# A nanobody against a DUF3291 domain

The surface this nanobody covers takes in a helix, a loop and the neighbouring strand of its target, a DUF3291 domain-containing protein from Bacteroidota, along with patches near both ends of the target chain. Nothing here comes from measurement: every structure and every effect on binding is a computed prediction.

Target sequence: MIISTTELRVKDLLQLPLFFRLSKASVEQARRAPGNLQVSVRGTLLSGMTLTAWKDEASMMAYRNSGAHAEAMRNLKKVTRRYRTIWYEADGIPNWKEARQKLLQKPFREF

Starting nanobody: EVQLVESGGGLVQPGGSLRLSCAASGVTSSDNPMGWFRQAPGKGREFVATHNTYDGTSRTNYADSVKGRFTISRDNAGNSVYLQMNSLRAEDTAVYYCLFNYYDESNGWYNDNYWGQGTQVTVSS

In silico complex, binder last:
Amino acid sequence: MIISTTELRVKDLLQLPLFFRLSKASVEQARRAPGNLQVSVRGTLLSGMTLTAWKDEASMMAYRNSGAHAEAMRNLKKVTRRYRTIWYEADGIPNWKEARQKLLQKPFREF
Amino acid sequence: EVQLVESGGGLVQPGGSLRLSCAASGVTSSDNPMGWFRQAPGKGREFVATHNTYDGTSRTNYADSVKGRFTISRDNAGNSVYLQMNSLRAEDTAVYYCLFNYYDESNGWYNDNYWGQGTQVTVSS
């Protein structure tokens, strides 16, 4: 099983509508994607985290490289102040504390 | 609030069968994934099976260790999930937890997992 976790901060309040549209479309794509096991999202006004579980890496990569998620990645610089992501093999779904601890291994990309 | 009640655990001999049930309450839609995870003594909670639905379409996913032996199913209303466990082995001994993956289409920021309290499965000769 593959766990993918992302943390990001929206650039500012002006980008919030576009950010929500892209984020919602990406979540809906993930829920429908072959091999998706679950989708979890949490956030505040300008900060968010996602946690997705996938049967295998191929399923996760097929999601990431297409559709609404690919569009969101093309707009990352426009809507995002900072972003980090990690994916790894796991036997189970981490809680939010464990997921955030994994993310601490990765530097933020700043825009 | 989502509440989950697991049942159907017990003691069984190797090669035997059990059927687990999980009833969800406090839910308004059947489009939420449900599934089973298990925790053996001294180990983390591991994936067993999921039943994912959206817009009348469903998928099932299984851990390799249970594939061909376990079958996940869901009732017509979508509020209960079942795990048929056949050809049970000692390595299947664990507490089995029901997962409900909540999604609110009107609130894209509230999506999270709900877990049951667990039901014990013991496979012993």

Residues are numbered sequentially along each chain, not by an antibody scheme. Target residues are called such; all others belong to the binder. Each design is made from and compared with the working design, the best so far, which at first is the starting nanobody.

## CDR2 and CDR3 across the target face

Problem: A design combines T50L and D55Y in CDR2 with N101S and D112N in CDR3. Thr50 packs against target Leu37, Asp55 forms a salt bridge with target Arg32, Asn101 hydrogen-bonds to target Gln38 and Val39, and Asp112 to target Trp96. Is the set deleterious to predicted binding?

Solution: Yes, severely, and it is discarded. No reliable pose emerges. Losing the salt bridge may contribute, but no single mutation can be blamed.

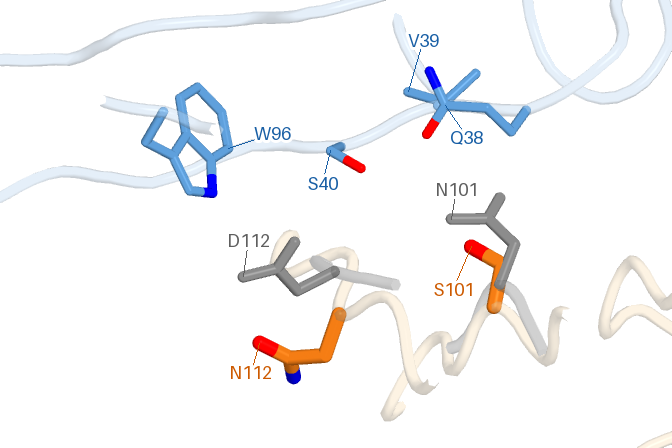
N101S and D112N are overlaid on the earlier pose near target Gln38, Val39, Ser40 and Trp96, with old side chains gray, new ones orange and target residues blue. Dashes in these pictures mark polar contacts in a single prediction; the description keeps to bonds found in a majority of the models.

Problem: Asp55 pairs with target Arg32, Arg59 of CDR2 touches target Arg32 and Pro34, and Gly108 of CDR3 grazes target Val41. Trp109 lies against target Phe19, Phe20, Val41, Arg42, Gly43 and Gly48. What is the predicted outcome of D55N, R59W, G108W and W109E together?

Solution: A large reduction, so the set is dropped. The binder cannot be placed with confidence. A charged glutamate on a largely nonpolar patch is one suspect among the four mutations.

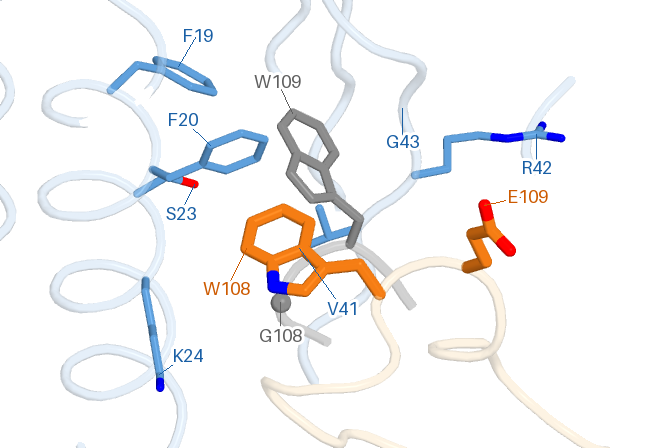
W109E and G108W are overlaid on the earlier pose near target Phe19, Phe20, Lys24 and Val41.

Problem: Does W109H alone, replacing the tryptophan against target Phe19, Phe20 and Val41, tend to improve or spoil modelled binding?

Solution: It spoils it badly, and Trp109 stays. The pose becomes uncertain. Histidine is aromatic but smaller and more polar, so this patch probably needs a broad hydrophobic ring.

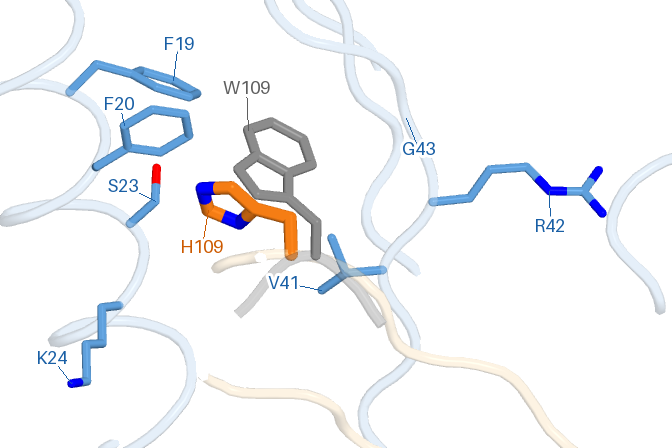
W109H is shown near target Phe19, Phe20, Val41 and Gly43.

Problem: Tyr110 in CDR3 has no persistent contact with the target. Is Y110N deleterious to predicted binding?

Solution: No, it is advantageous, and this becomes the working design. Asn110 makes no lasting contact either, though Asp112 now packs against target Trp96. The benefit may be indirect, since asparagine accommodates turns that could settle the loop.

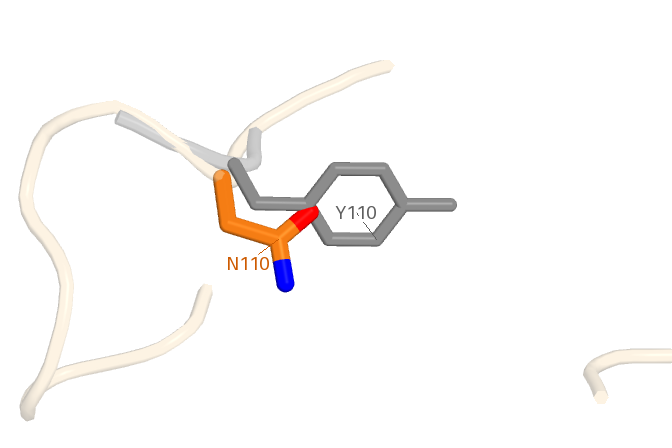
Y110N is shown with no target residue close enough to draw.

## CDR2 and the base of CDR3

Problem: In CDR2, Asn52 hydrogen-bonds to the backbone of target Asn36 and Leu37, while Tyr54 rests on target Arg32 and Asp55 pairs with its charge. Ser106 in CDR3 has no regular partner. What is the computed outcome of N52R, Y54F, D55G and S106A?

Solution: A steep reduction, with no dependable pose, and none is kept. Removing an acid and adding a base near target Arg32 could be unfavorable, though the effects cannot be separated.

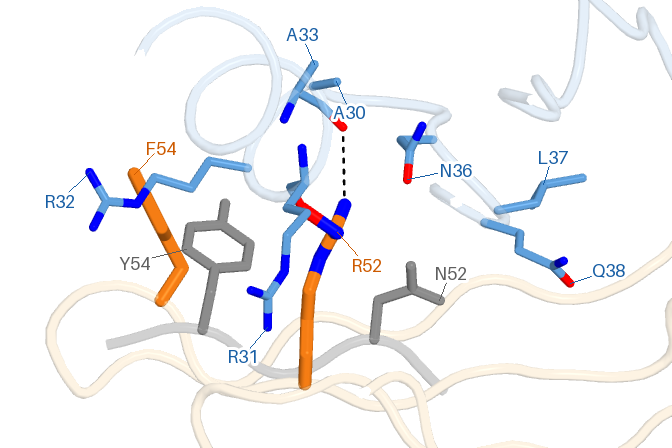
N52R and Y54F are shown near target Arg31, Arg32, Asn36 and Leu37.

Problem: Asn52 bonds to the backbone of target Asn36 and Leu37. In CDR3, Asn101 contacts target Gln38 and Val39, Tyr102 brushes target Val39, and Asn113 bonds to target Gln38 and Ser40. Do N52T, N101Y, Y102M and N113Q together improve or spoil predicted binding?

Solution: They spoil it greatly and are set aside. No trustworthy pose results. Hydrogen bonds depend on reach and direction, so replacing these asparagines together plausibly disrupts the fit along the strand.

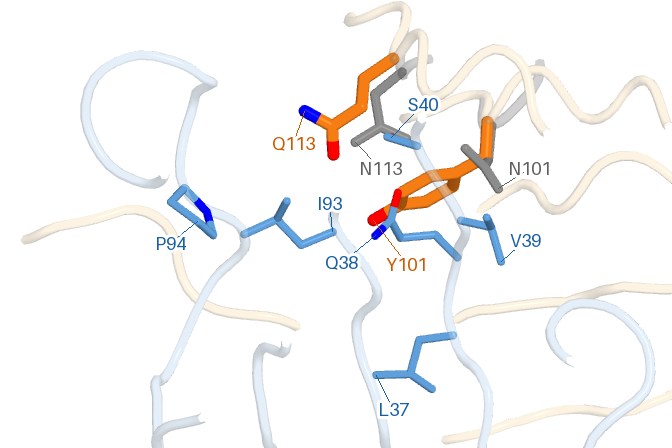
N101Y and N113Q are overlaid on the earlier pose near target Gln38, Val39, Ser40 and Ile93.

Problem: Tyr54 packs against target Arg32. Is Y54F alone deleterious to modelled binding?

Solution: Yes, so tyrosine stays in the working design. Phe54 still meets target Arg32, but Phe37 loses target Gly92, and hydrogen bonds vanish from Asn52 to target Leu37 and from Tyr103 to target Glu28. Removing the hydroxyl may shift the binder's seating in this sequence context.

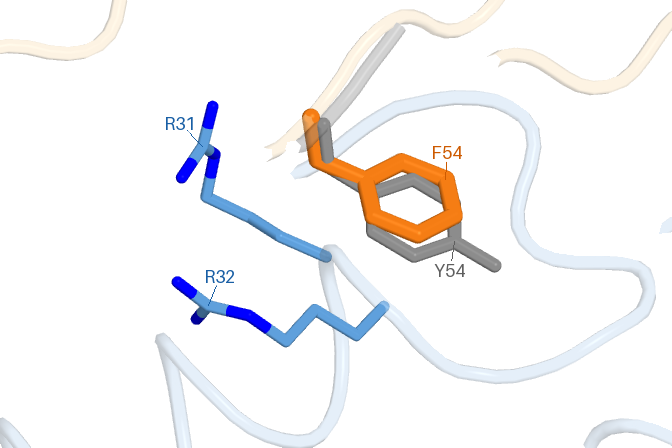
Y54F is shown beside target Arg31 and Arg32.

Problem: Tyr102 makes only glancing contact with target Val39. What is the predicted outcome of Y102I?

Solution: A large reduction, and the design is rejected. Its pose is unresolved. So faint a contact hardly explains this; the tyrosine may instead support the shape of CDR3.

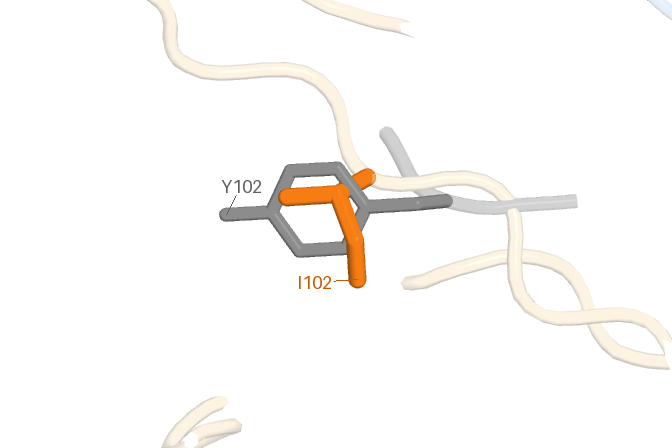
Y102I is shown with no target residue within drawing range.

Problem: Does Y102L, at that same position on the fringe of target Val39, tend to improve or spoil computed binding?

Solution: It spoils it considerably and is not retained. Leu102 has no stable target contact. Asn101 gains a bond to target Ser40 and Trp109 reaches target Thr44, but Phe37 loses target Gly92 and Asn52 its bond to target Leu37. Hydrophobicity alone apparently cannot replace the tyrosine.

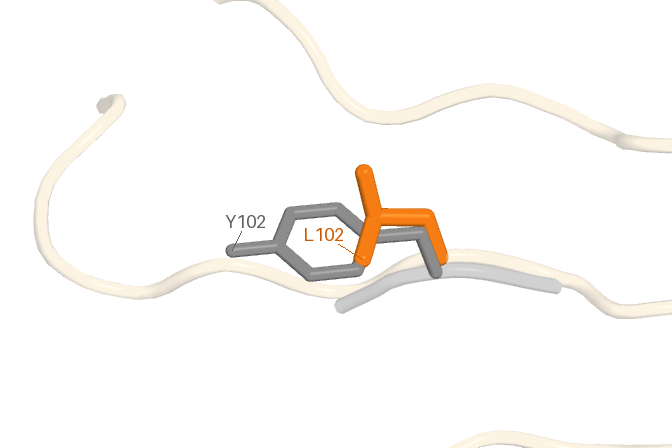
Y102L is shown without target residues, none being near enough.

Problem: In the working design, Thr50 only skims target Leu37. Is T50I deleterious to predicted binding?

Solution: Yes, and threonine remains. Ile50 packs against target Leu37, and Trp109 adds contacts with target Arg42 and Thr44. However, the bonds from Asn52 to target Leu37 and Tyr103 to target Glu28 disappear. The extra bulk may buy local packing at the expense of polar contacts.

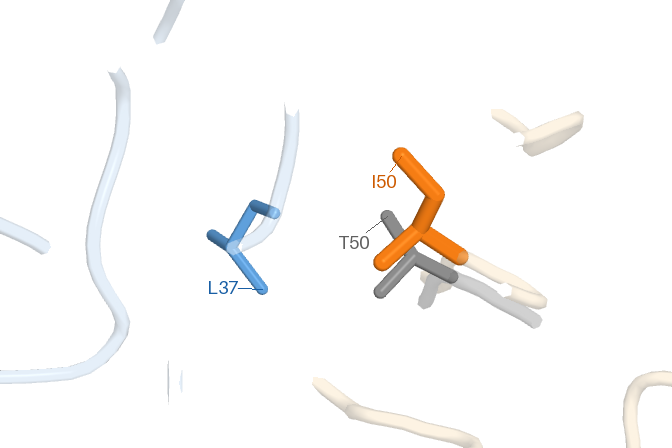
T50I is shown next to target Leu37.

Problem: What is the modelled outcome of Y102P, replacing the tyrosine that brushes target Val39?

Solution: A sharp reduction, leaving the working design unchanged. Pro102 grazes target Arg31, while Asp31 of CDR1 loses its backbone bond to that arginine. In the framework, Phe37 loses target Gly92 and takes over target Met1 from Phe47. Like isoleucine and leucine, proline lacks the aromatic ring that may brace CDR3.

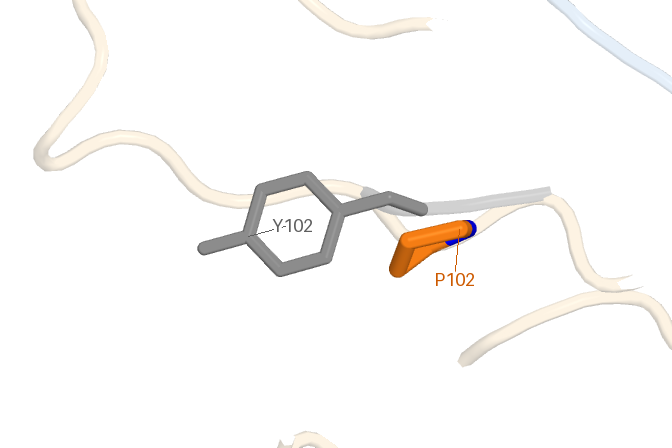
Y102P is shown with no target residue in close range.

Problem: Asn101 packs against target Gln38 and bonds to the backbone of target Val39. Does N101D tend to improve or spoil predicted binding?

Solution: It spoils it severely and is discarded. No convincing pose is found. Aspartate has nearly the same shape but adds a charge and cannot donate a side-chain hydrogen bond, so this site probably needs the neutral amide.

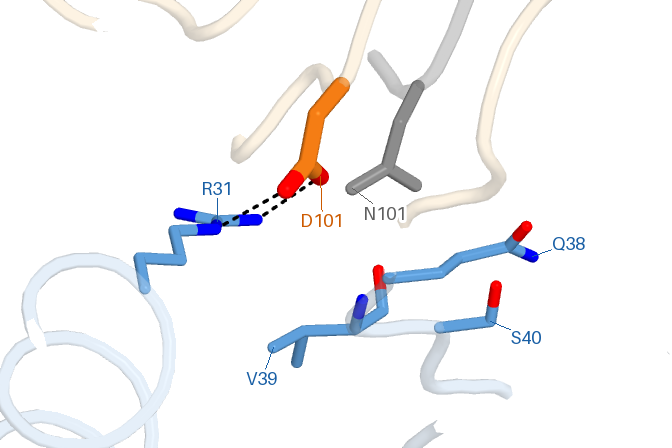
N101D is shown among target Arg31, Gln38, Val39 and Ser40.

## The loops along the helix and strand edge

Problem: Gly108 lies just within reach of target Val41. Is G108W alone deleterious to computed binding?

Solution: No, it is advantageous and joins the working design. Trp108 lies along the target helix, against Phe20, Ser23, Lys24 and Val27. Glu105 gains a salt bridge with target Lys24, and Trp109 and Asn110 bond to the backbone of target Gly43. Tyr103 gives up target Val27, and Trp109 target Phe19 and Arg42. The new ring probably buries surface that glycine leaves open, a benefit hidden in the earlier combination that included W109E.

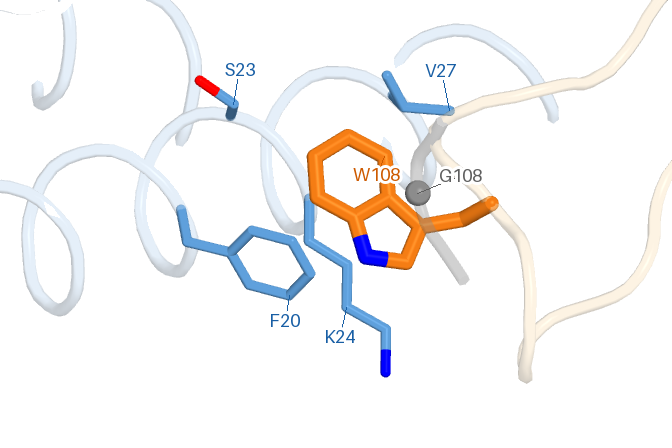
G108W is shown beside target Phe20, Ser23, Lys24 and Val27.

Problem: Asn52 bonds to the backbone of target Asn36 and Leu37. What is the predicted outcome of N52T alone?

Solution: A reduction, so asparagine is kept. Thr52 holds no steady contact, and the salt bridge between Asp55 and target Arg32 also goes. Threonine is probably too short to reach the backbone, loosening CDR2.

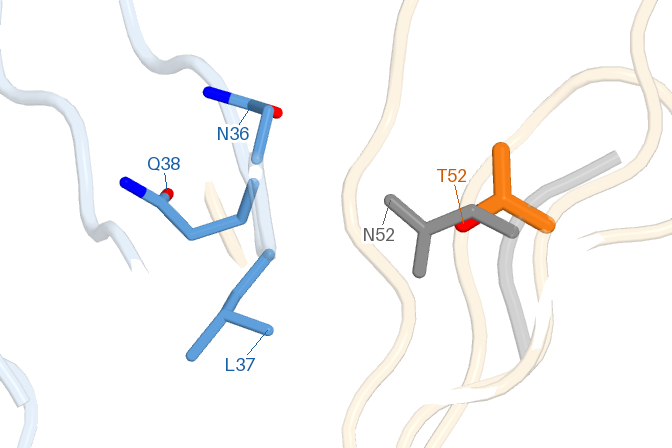
N52T is shown near target Asn36, Leu37 and Gln38.

Problem: Thr50 now packs against target Leu37. Does T50S tend to improve or spoil modelled binding?

Solution: It tends to spoil it and is not adopted. Ser50, lacking the methyl group, scarcely reaches the leucine. Since the larger isoleucine also fares worse, threonine seems a good match for the space.

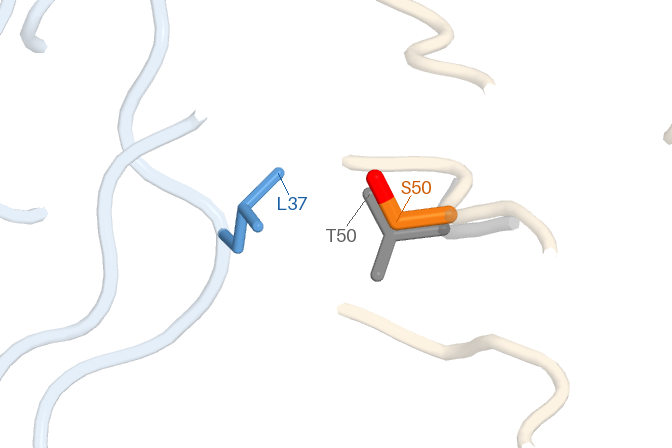
T50S is shown alongside target Leu37.

Problem: Pro33 in CDR1 grazes target Leu37, Tyr54 and Asp55 engage target Arg32, and Glu105 pairs with target Lys24 while sitting near the like-charged target Glu28. Are P33T, Y54F, D55E and E105P together deleterious to predicted binding?

Solution: No, they are advantageous, and all are carried forward. Thr33 bonds to the backbone of target Leu37, Phe54 spreads over target Glu28, Arg31 and Arg32, and Glu55 preserves the salt bridge. Pro105 only brushes target Lys24, giving up an ion pair but removing a likely repulsion. Elsewhere, Phe37 gains target Met1, Arg45 bonds to target Gly92, and Asn101 bonds to target Arg31 as Asp31 lets go. No mutation can be credited individually, and Y54F, unfavorable alone earlier, may be helped or merely offset by its new context.

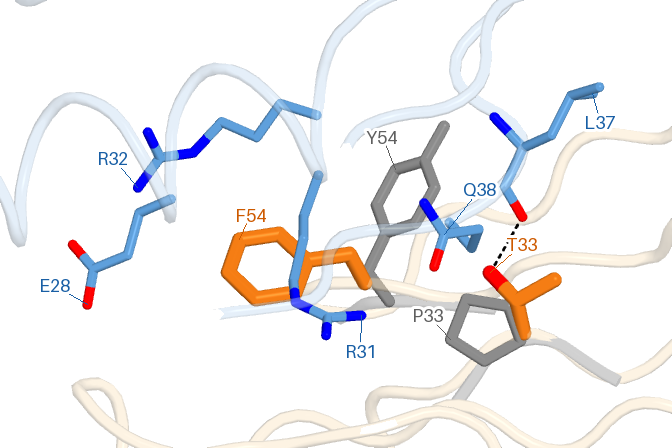
Y54F and P33T are shown with target Glu28, Arg31, Arg32, Leu37 and Gln38.

## The whole interface

This last design is the best overall, carrying P33T, Y54F, D55E, E105P, G108W and Y110N. It is predicted to bind far better than the start, with a confidently modelled interface.

Final nanobody: EVQLVESGGGLVQPGGSLRLSCAASGVTSSDNTMGWFRQAPGKGREFVATHNTFEGTSRTNYADSVKGRFTISRDNAGNSVYLQMNSLRAEDTAVYYCLFNYYDPSNWWNNDNYWGQGTQVTVSS

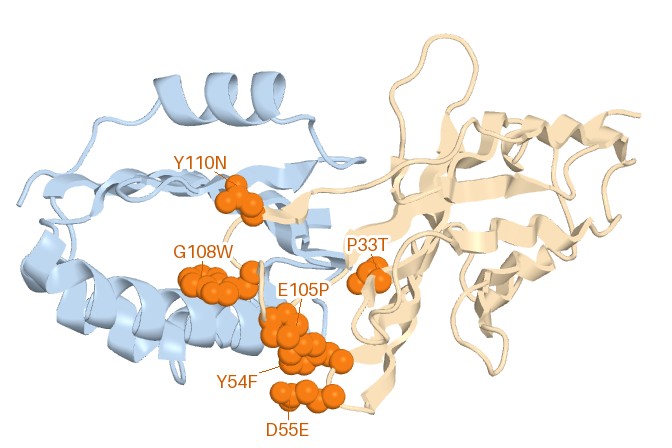
The final complex shows the target in pale blue, the binder in pale orange and side chains that differ from the start as orange spheres.

The predictions favor tryptophans at binder positions 108 and 109, covering the target helix and the patch around target Phe19, Phe20 and Val41. Along the target strand they favor neutral polar groups: Asn101, Asn111 and Asn113 supply hydrogen bonds, and threonine suits position 50 beside target Leu37. Asparagine is preferred to threonine at 52 and to tyrosine at 110. Every working design meets target Arg32 with an aromatic ring at 54 and an acid at 55, while framework Phe37 and Phe47 cover the region around target Met1 and Ile93.

The models argue against a smaller or more polar residue at 109, an acid at 101, serine or isoleucine at 50, and aliphatic replacements for Tyr102, which appears important despite having so little contact with the target.